A minibinder against a DUF6265 domain-containing protein

Our target was a DUF6265 domain-containing protein from Flavobacteriaceae. Its sequence, which may represent a single domain, was: MKKLIIITLAFGIFVGCKNEEKQPVKPLKSYDRIEDLQWLIGNWTNISEESQSYENWSKLNDSTLFSHSFTLVENDTVFAEHVLVQQNKDEVLFTVTAYNQNDNRPVIFKMLPTDNKVYTFENPDHDFPTKISYSNPVKDSIFAWIEGTIKGENRKVDFKFKRK

The site lay across a set of beta strands and their connecting loops, where aromatic and aliphatic side chains mixed with polar and charged ones. Facing it was a minibinder of 68 residues with three helices, which started as: NQRDKMLDFLKKLFDKAKEKGASDDDLKFLKELFKMFQKSFNGPPGSLPYYFMTFLLFQAFIELANKQ

The binder's first helix lay near target V73 and V78, its second near target F128 and I150, and its third across strands bearing target F79, F159 and F161. All structures and outcomes here were computed, and none was measured in an experiment. Each variant was made from the best design so far, which I'll call the parent. Mutated positions always belong to the binder, and the residues they touch belong to the target.

We began in the third helix, with L to W at position 56 and F to Y at position 58. The leucine had touched target Y134, I146, F159 and F161, and the phenylalanine T71, V78 and F79. If I had to sum up the prediction in a word, it'd be worse. The tryptophan reached toward target F94 and hydrogen-bonded to Y134, while the tyrosine kept only T71. Crowding at 56 or lost hydrophobic contact at 58 could have been responsible.

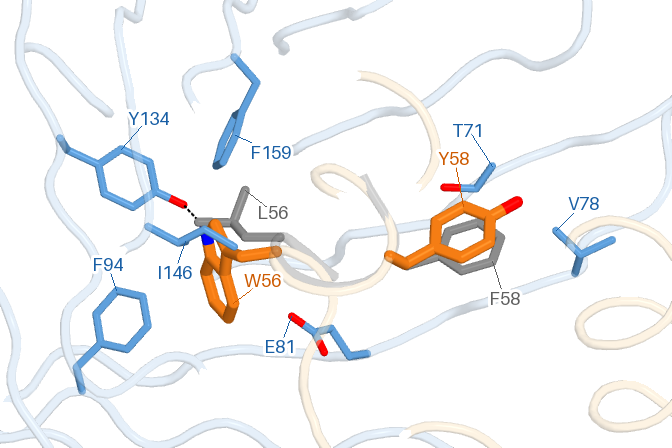
L to W at position 56 and F to Y at position 58, with old side chains gray, new ones orange, and target residues, including T71, F94 and Y134, blue. Each close-up shows one of several predicted models, with close polar atoms joined by dashes; the text counts only contacts that most of the models share.

Next came Q to W at position 2, in the first helix, with Q to Y at position 59, in the third. The first glutamine had hydrogen-bonded to the backbone of target T77, the second to N46 and S53. Next to the parent, this variant was predicted to bind worse. The tryptophan lay against target V78, F79, Y99 and N100, and the tyrosine retained the bond to N46. The added ring contacts perhaps failed to repay the lost hydrogen bonds.

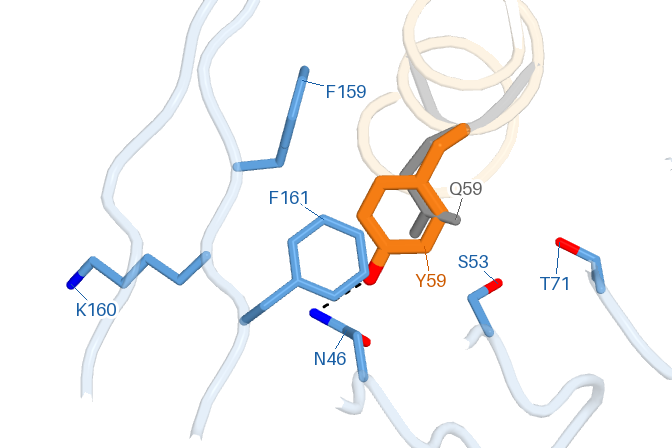
Q to Y at position 59, near target N46, S53 and F161.

With L to G at position 56, we returned to the leucine among target Y134, I146, F159 and F161. Our model suggested that this mutation enhanced recognition of the target, and the variant became the parent. Glycine only grazed I146 and F159, but binder M6 now reached target F79, and binder Q2 switched its hydrogen bond to target N100. Removing bulk may have let the whole binder settle more comfortably.

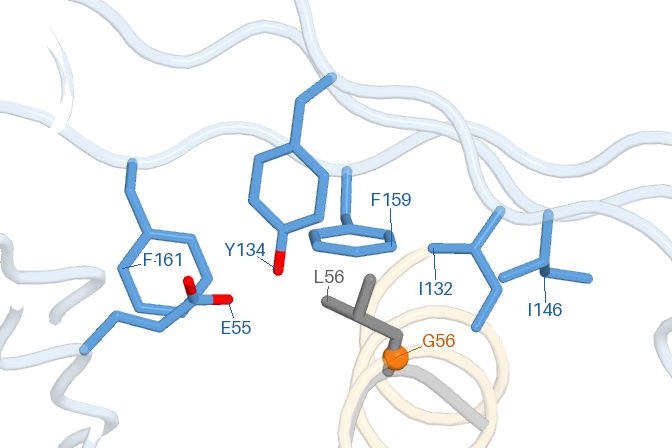
L to G at position 56, near target Y134, I146 and F159.

Next door was F to H at position 55. This ring had sat among target E55, S69, F70, F79, E81 and F161. In a word, the computed result was worse. Histidine gained a hydrogen bond to target T71 but lost E55 and F161, suggesting that a smaller, more polar ring filled the space less well.

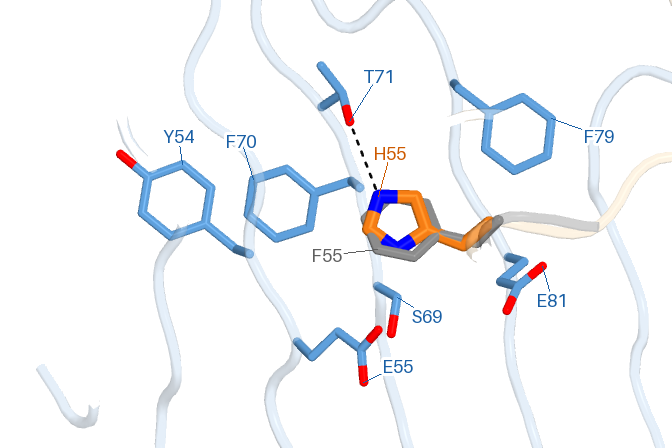
F to H at position 55, near target T71, F79 and E81.

In the second helix, L to F at position 33 replaced a leucine resting on target F128. Compared with the parent, the variant was expected to bind less well. The ring added target I150 and V157, while binder F29 lost F128 and V157. It probably competed with a neighbor that already covered this patch.

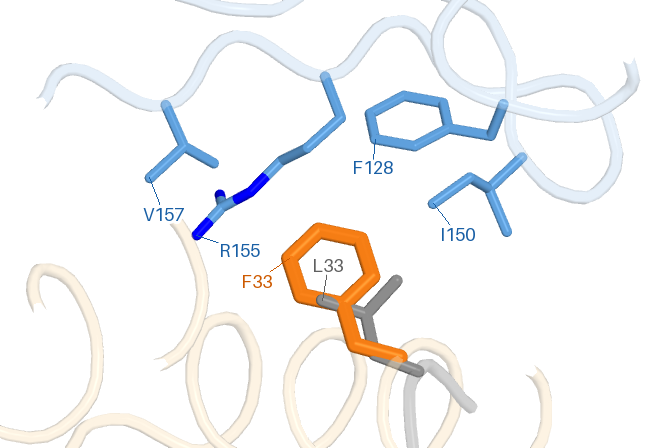
L to F at position 33, near target F128, I150 and V157.

F to V at position 55 again replaced the ring beside target F70, F79 and F161. The model indicated that this hindered recognition. Valine kept the backbone hydrogen bond to target E81 and touched F94, but gave up those former aromatic partners. Hydrophobic character alone was apparently insufficient without phenylalanine's reach.

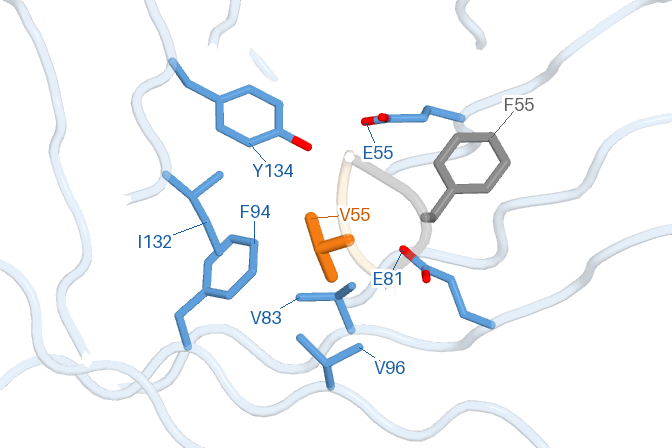
F to V at position 55, near target E55, E81 and F94.

Then came F to Y at position 9, in the first helix, and F to V at position 41, in the loop after the second. These rings had touched target E50, S51 and V73, and target N100, respectively. My summary of the prediction would be far worse. The tyrosine left E50 and S51 and hydrogen-bonded to target D76, while the valine found no lasting partner. Binder N42 also lost its backbone bond to N100, so either region may have contributed.

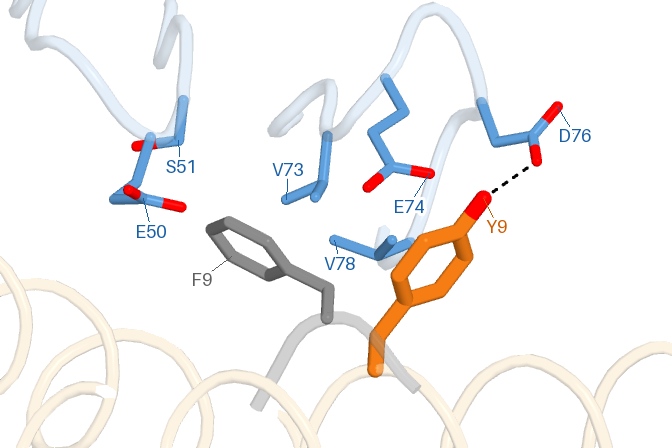
F to Y at position 9, near target E50, V73 and D76.

L to K at position 33 put a charge where leucine had met target F128. Beside the parent, this variant had weaker predicted binding. Lysine kept F128 and formed a salt bridge with target D127, but binder F29 again lost target V157. The new charge pair seemingly did not compensate for disturbing the hydrophobic patch.

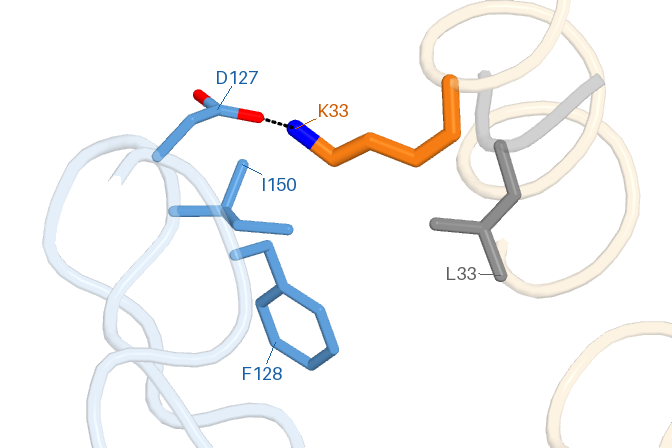
L to K at position 33, near target D127 and F128.

E to D at position 32 shortened a second-helix side chain that formed a salt bridge with target K151. Our model suggested essentially no effect on recognition, and the parent stayed. Aspartate made the same bridge, so the extra length appeared unnecessary.

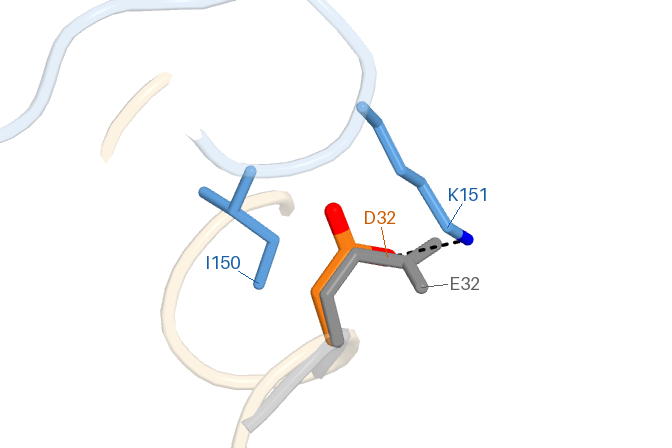
E to D at position 32, near target I150 and K151.

The next variant combined K to L at position 5 with E to D at position 63, in the first and third helices. The lysine had paired with target D76, and the glutamate had touched F159 near the like-charged D158. In a word, the prediction was neutral, and neither mutation was kept. Leucine lost the salt bridge, while aspartate hydrogen-bonded to target N46 and the K160 backbone. A loss and a gain may have cancelled.

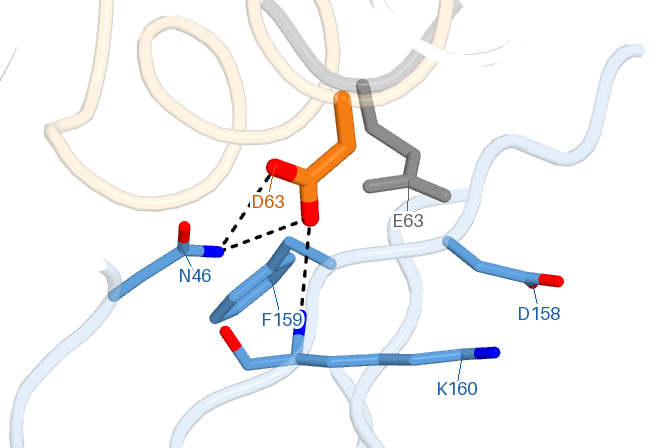
E to D at position 63, near target N46, D158 and K160.

T to W at position 54, in the loop, came with Q to M at position 59. The threonine had touched target F109, and in this parent the glutamine hydrogen-bonded to S53 and T71. Against the parent, modelled binding was far worse. Tryptophan only brushed target F79 and E81, and methionine stayed against F159 and F161 without those hydrogen bonds. A poorly fitting ring, the missing amide, or both could explain it.

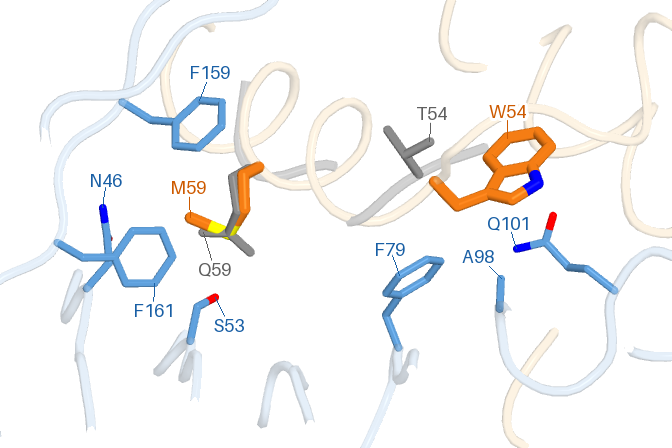
T to W at position 54 and Q to M at position 59, near target S53, F79 and F161.

M to I at position 6 was paired with N to L at position 66, near the opposite end of the chain. The methionine had covered target V78 and F79, while the asparagine hardly reached S48 and E50. The model suggested that the pair impaired recognition. Leucine touched E50, but isoleucine kept only V78. Its shorter reach may have mattered, though neither mutation was tested alone.

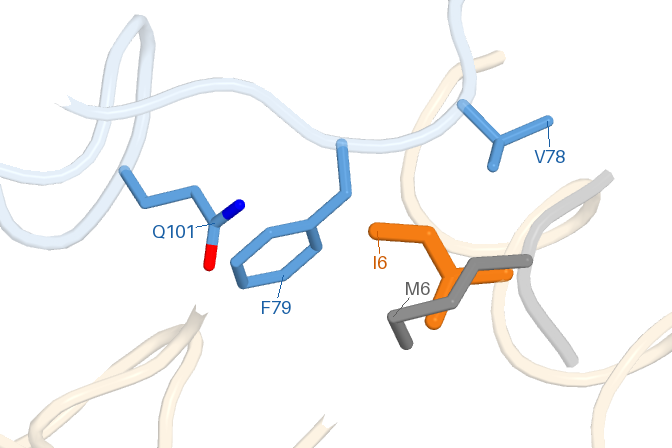
M to I at position 6, near target V78 and F79.

Within the first helix came Q to V at position 2 and L to Y at position 13. The glutamine had touched target V78 and bonded to N100, and the leucine had met E50. Put briefly, the computed outcome was far worse. The V78 and E50 contacts survived, but the hydrogen bond went, the binder shifted, and its K16 lost a salt bridge to target E49. That repositioning may have been the larger cost.

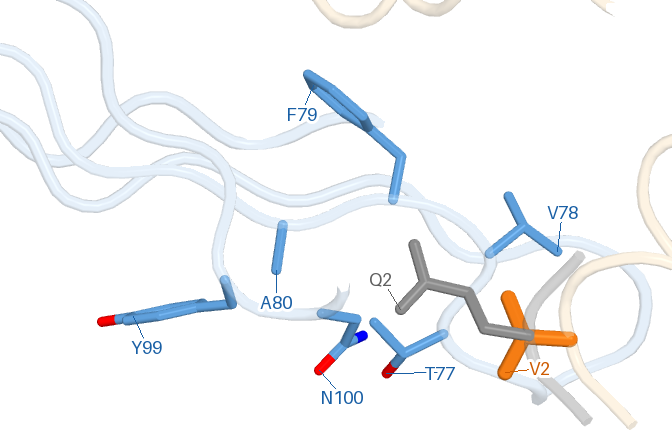
Q to V at position 2, near target V78 and N100.

I to Y at position 62 enlarged a third-helix residue that had only skimmed target S51, S53 and T71. Relative to the parent, this variant was predicted to bind much worse. Tyrosine hydrogen-bonded to target S48 and E50, but binder L13 lost E50 and binder K16 lost its bridge to E49. The ring plausibly intruded where the first helix met this target loop.

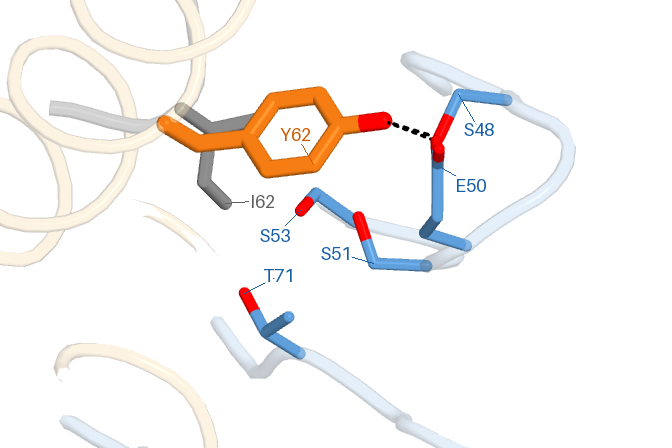
I to Y at position 62, near target S48, E50 and S51.

D to E at position 26 lengthened a second-helix residue in marginal contact with target R155. According to the model, this hindered recognition. Glutamate made no consistent contact with the target, and so small a difference did not really explain the result.

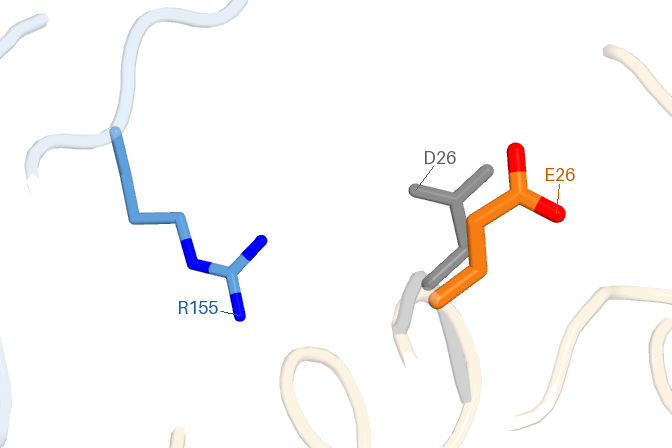
D to E at position 26, with target R155.

L to R at position 33 came with F to L at position 52, in the loop. The leucine had rested on target F128, while the phenylalanine touched V96, A98, Q101, N102, V107 and H126. My one word for this prediction would be worse. Arginine traded F128 for a salt bridge with target D127, and the new leucine lost N102 and H126, including a backbone hydrogen bond to the latter. Both positions gave up contacts that may have been useful.

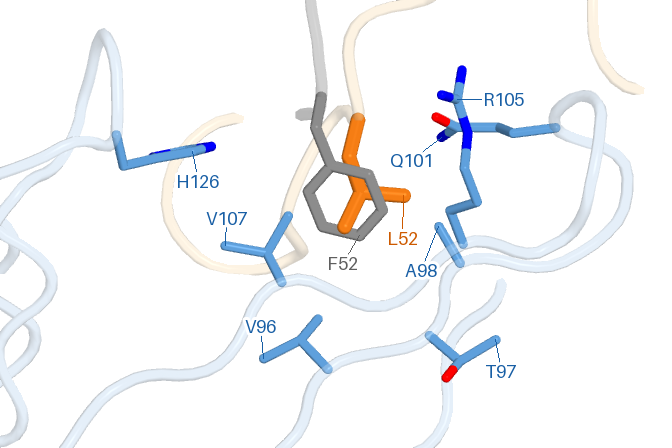
F to L at position 52, near target V96, V107 and H126.

Then came Q to M at position 2 and L to N at position 57, in the third helix. The glutamine had met target V78 and N100, and the leucine F128 and P129. Next to the parent, this variant was predicted to bind better, and both mutations were carried forward. Methionine lay along target T77, V78 and Y99, asparagine hydrogen-bonded to the F128 backbone, and binder N42 gained a bond to the N100 backbone. The flexible nonpolar chain, the new polar contacts, or both may have helped.

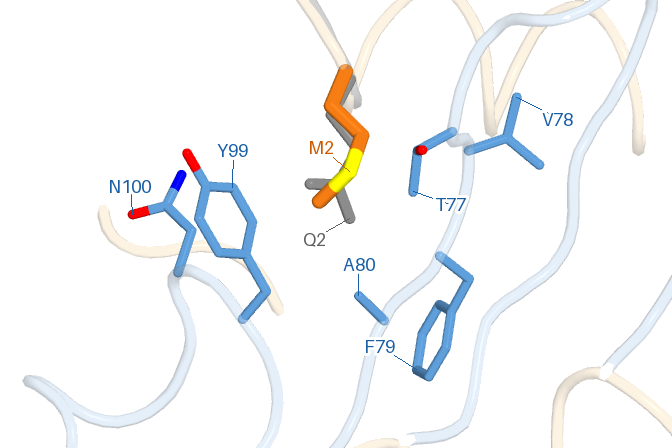
Q to M at position 2, near target T77, V78 and Y99.

F to L at position 41 and F to T at position 52 changed the loop. The first ring had touched target N100 and Q101, and the second a broad patch including V96, A98, V107 and H126. Our model suggested poorer recognition. Leucine scarcely reached its partners, and threonine, despite a hydrogen bond to target N102, left most of its patch uncovered. Binder N42 also lost bonds to N100, so the rings may have helped seat this loop.

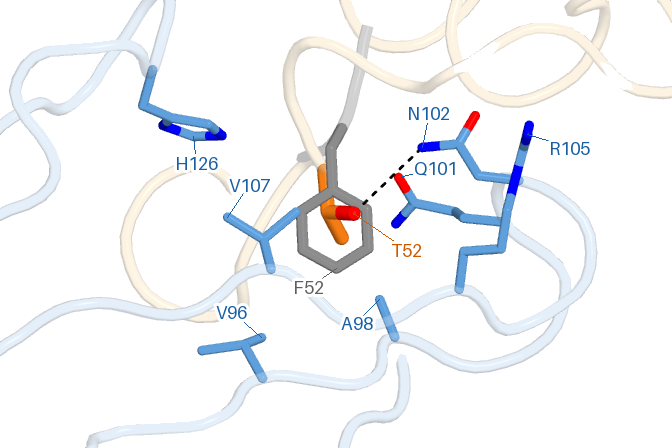
F to T at position 52, near target N102, V107 and H126.

E to D at position 32 was also combined with F to Y at position 52. Here the glutamate had touched target I150 and K151, and the phenylalanine that same broad patch. In a word, the prediction was worse. Aspartate formed a salt bridge with K151, but tyrosine lost target V96, T97, A98 and Q101. Since aspartate alone had been neutral in an earlier parent, I suspected that the hydroxyl fitted poorly at the patch's nonpolar end.

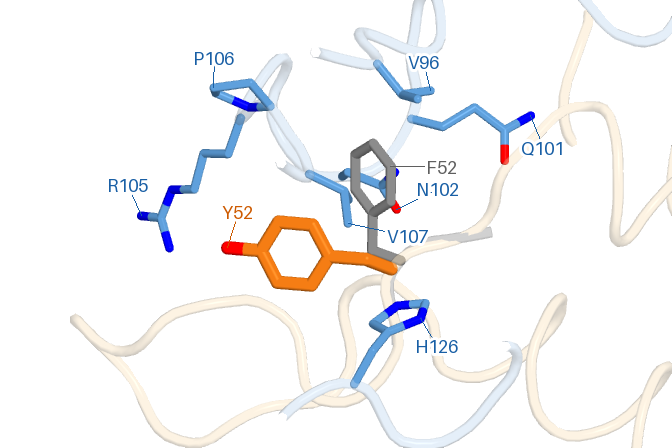
F to Y at position 52, near target V96, V107 and H126.

The best design therefore carried Q to M at position 2, L to G at position 56 and L to N at position 57. It was predicted to bind far better than the starting design, with a confidently modelled interface. Its sequence was: NMRDKMLDFLKKLFDKAKEKGASDDDLKFLKELFKMFQKSFNGPPGSLPYYFMTFGNFQAFIELANKQ

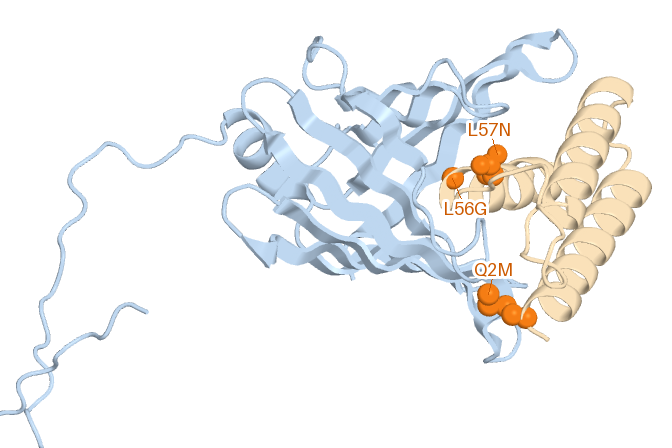
The final complex, with the target pale blue, the binder pale orange, and side chains that differ from the start as orange spheres.

So what did this target want? The predictions favored phenylalanine at binder position 55, against target F70, F79 and F161, and leucine at 33, sharing target F128 with binder F29. They preferred glycine to leucine at 56 and accepted either acidic residue at 32. With less certainty, because those mutations came in pairs, they favored phenylalanines at 9, 41, 52 and 58, methionines at 2 and 6 over target V78, and hydrogen-bonding amides at 57 and 59.

They disfavored shrinking the ring at 55, placing a larger ring or a positive charge at 33, lengthening the acid at 26, and especially putting tyrosine at 62. Above all, they favored preserving the fit of neighboring residues, since a new hydrogen bond or salt bridge often came with poorer predicted binding when established contacts were lost around it.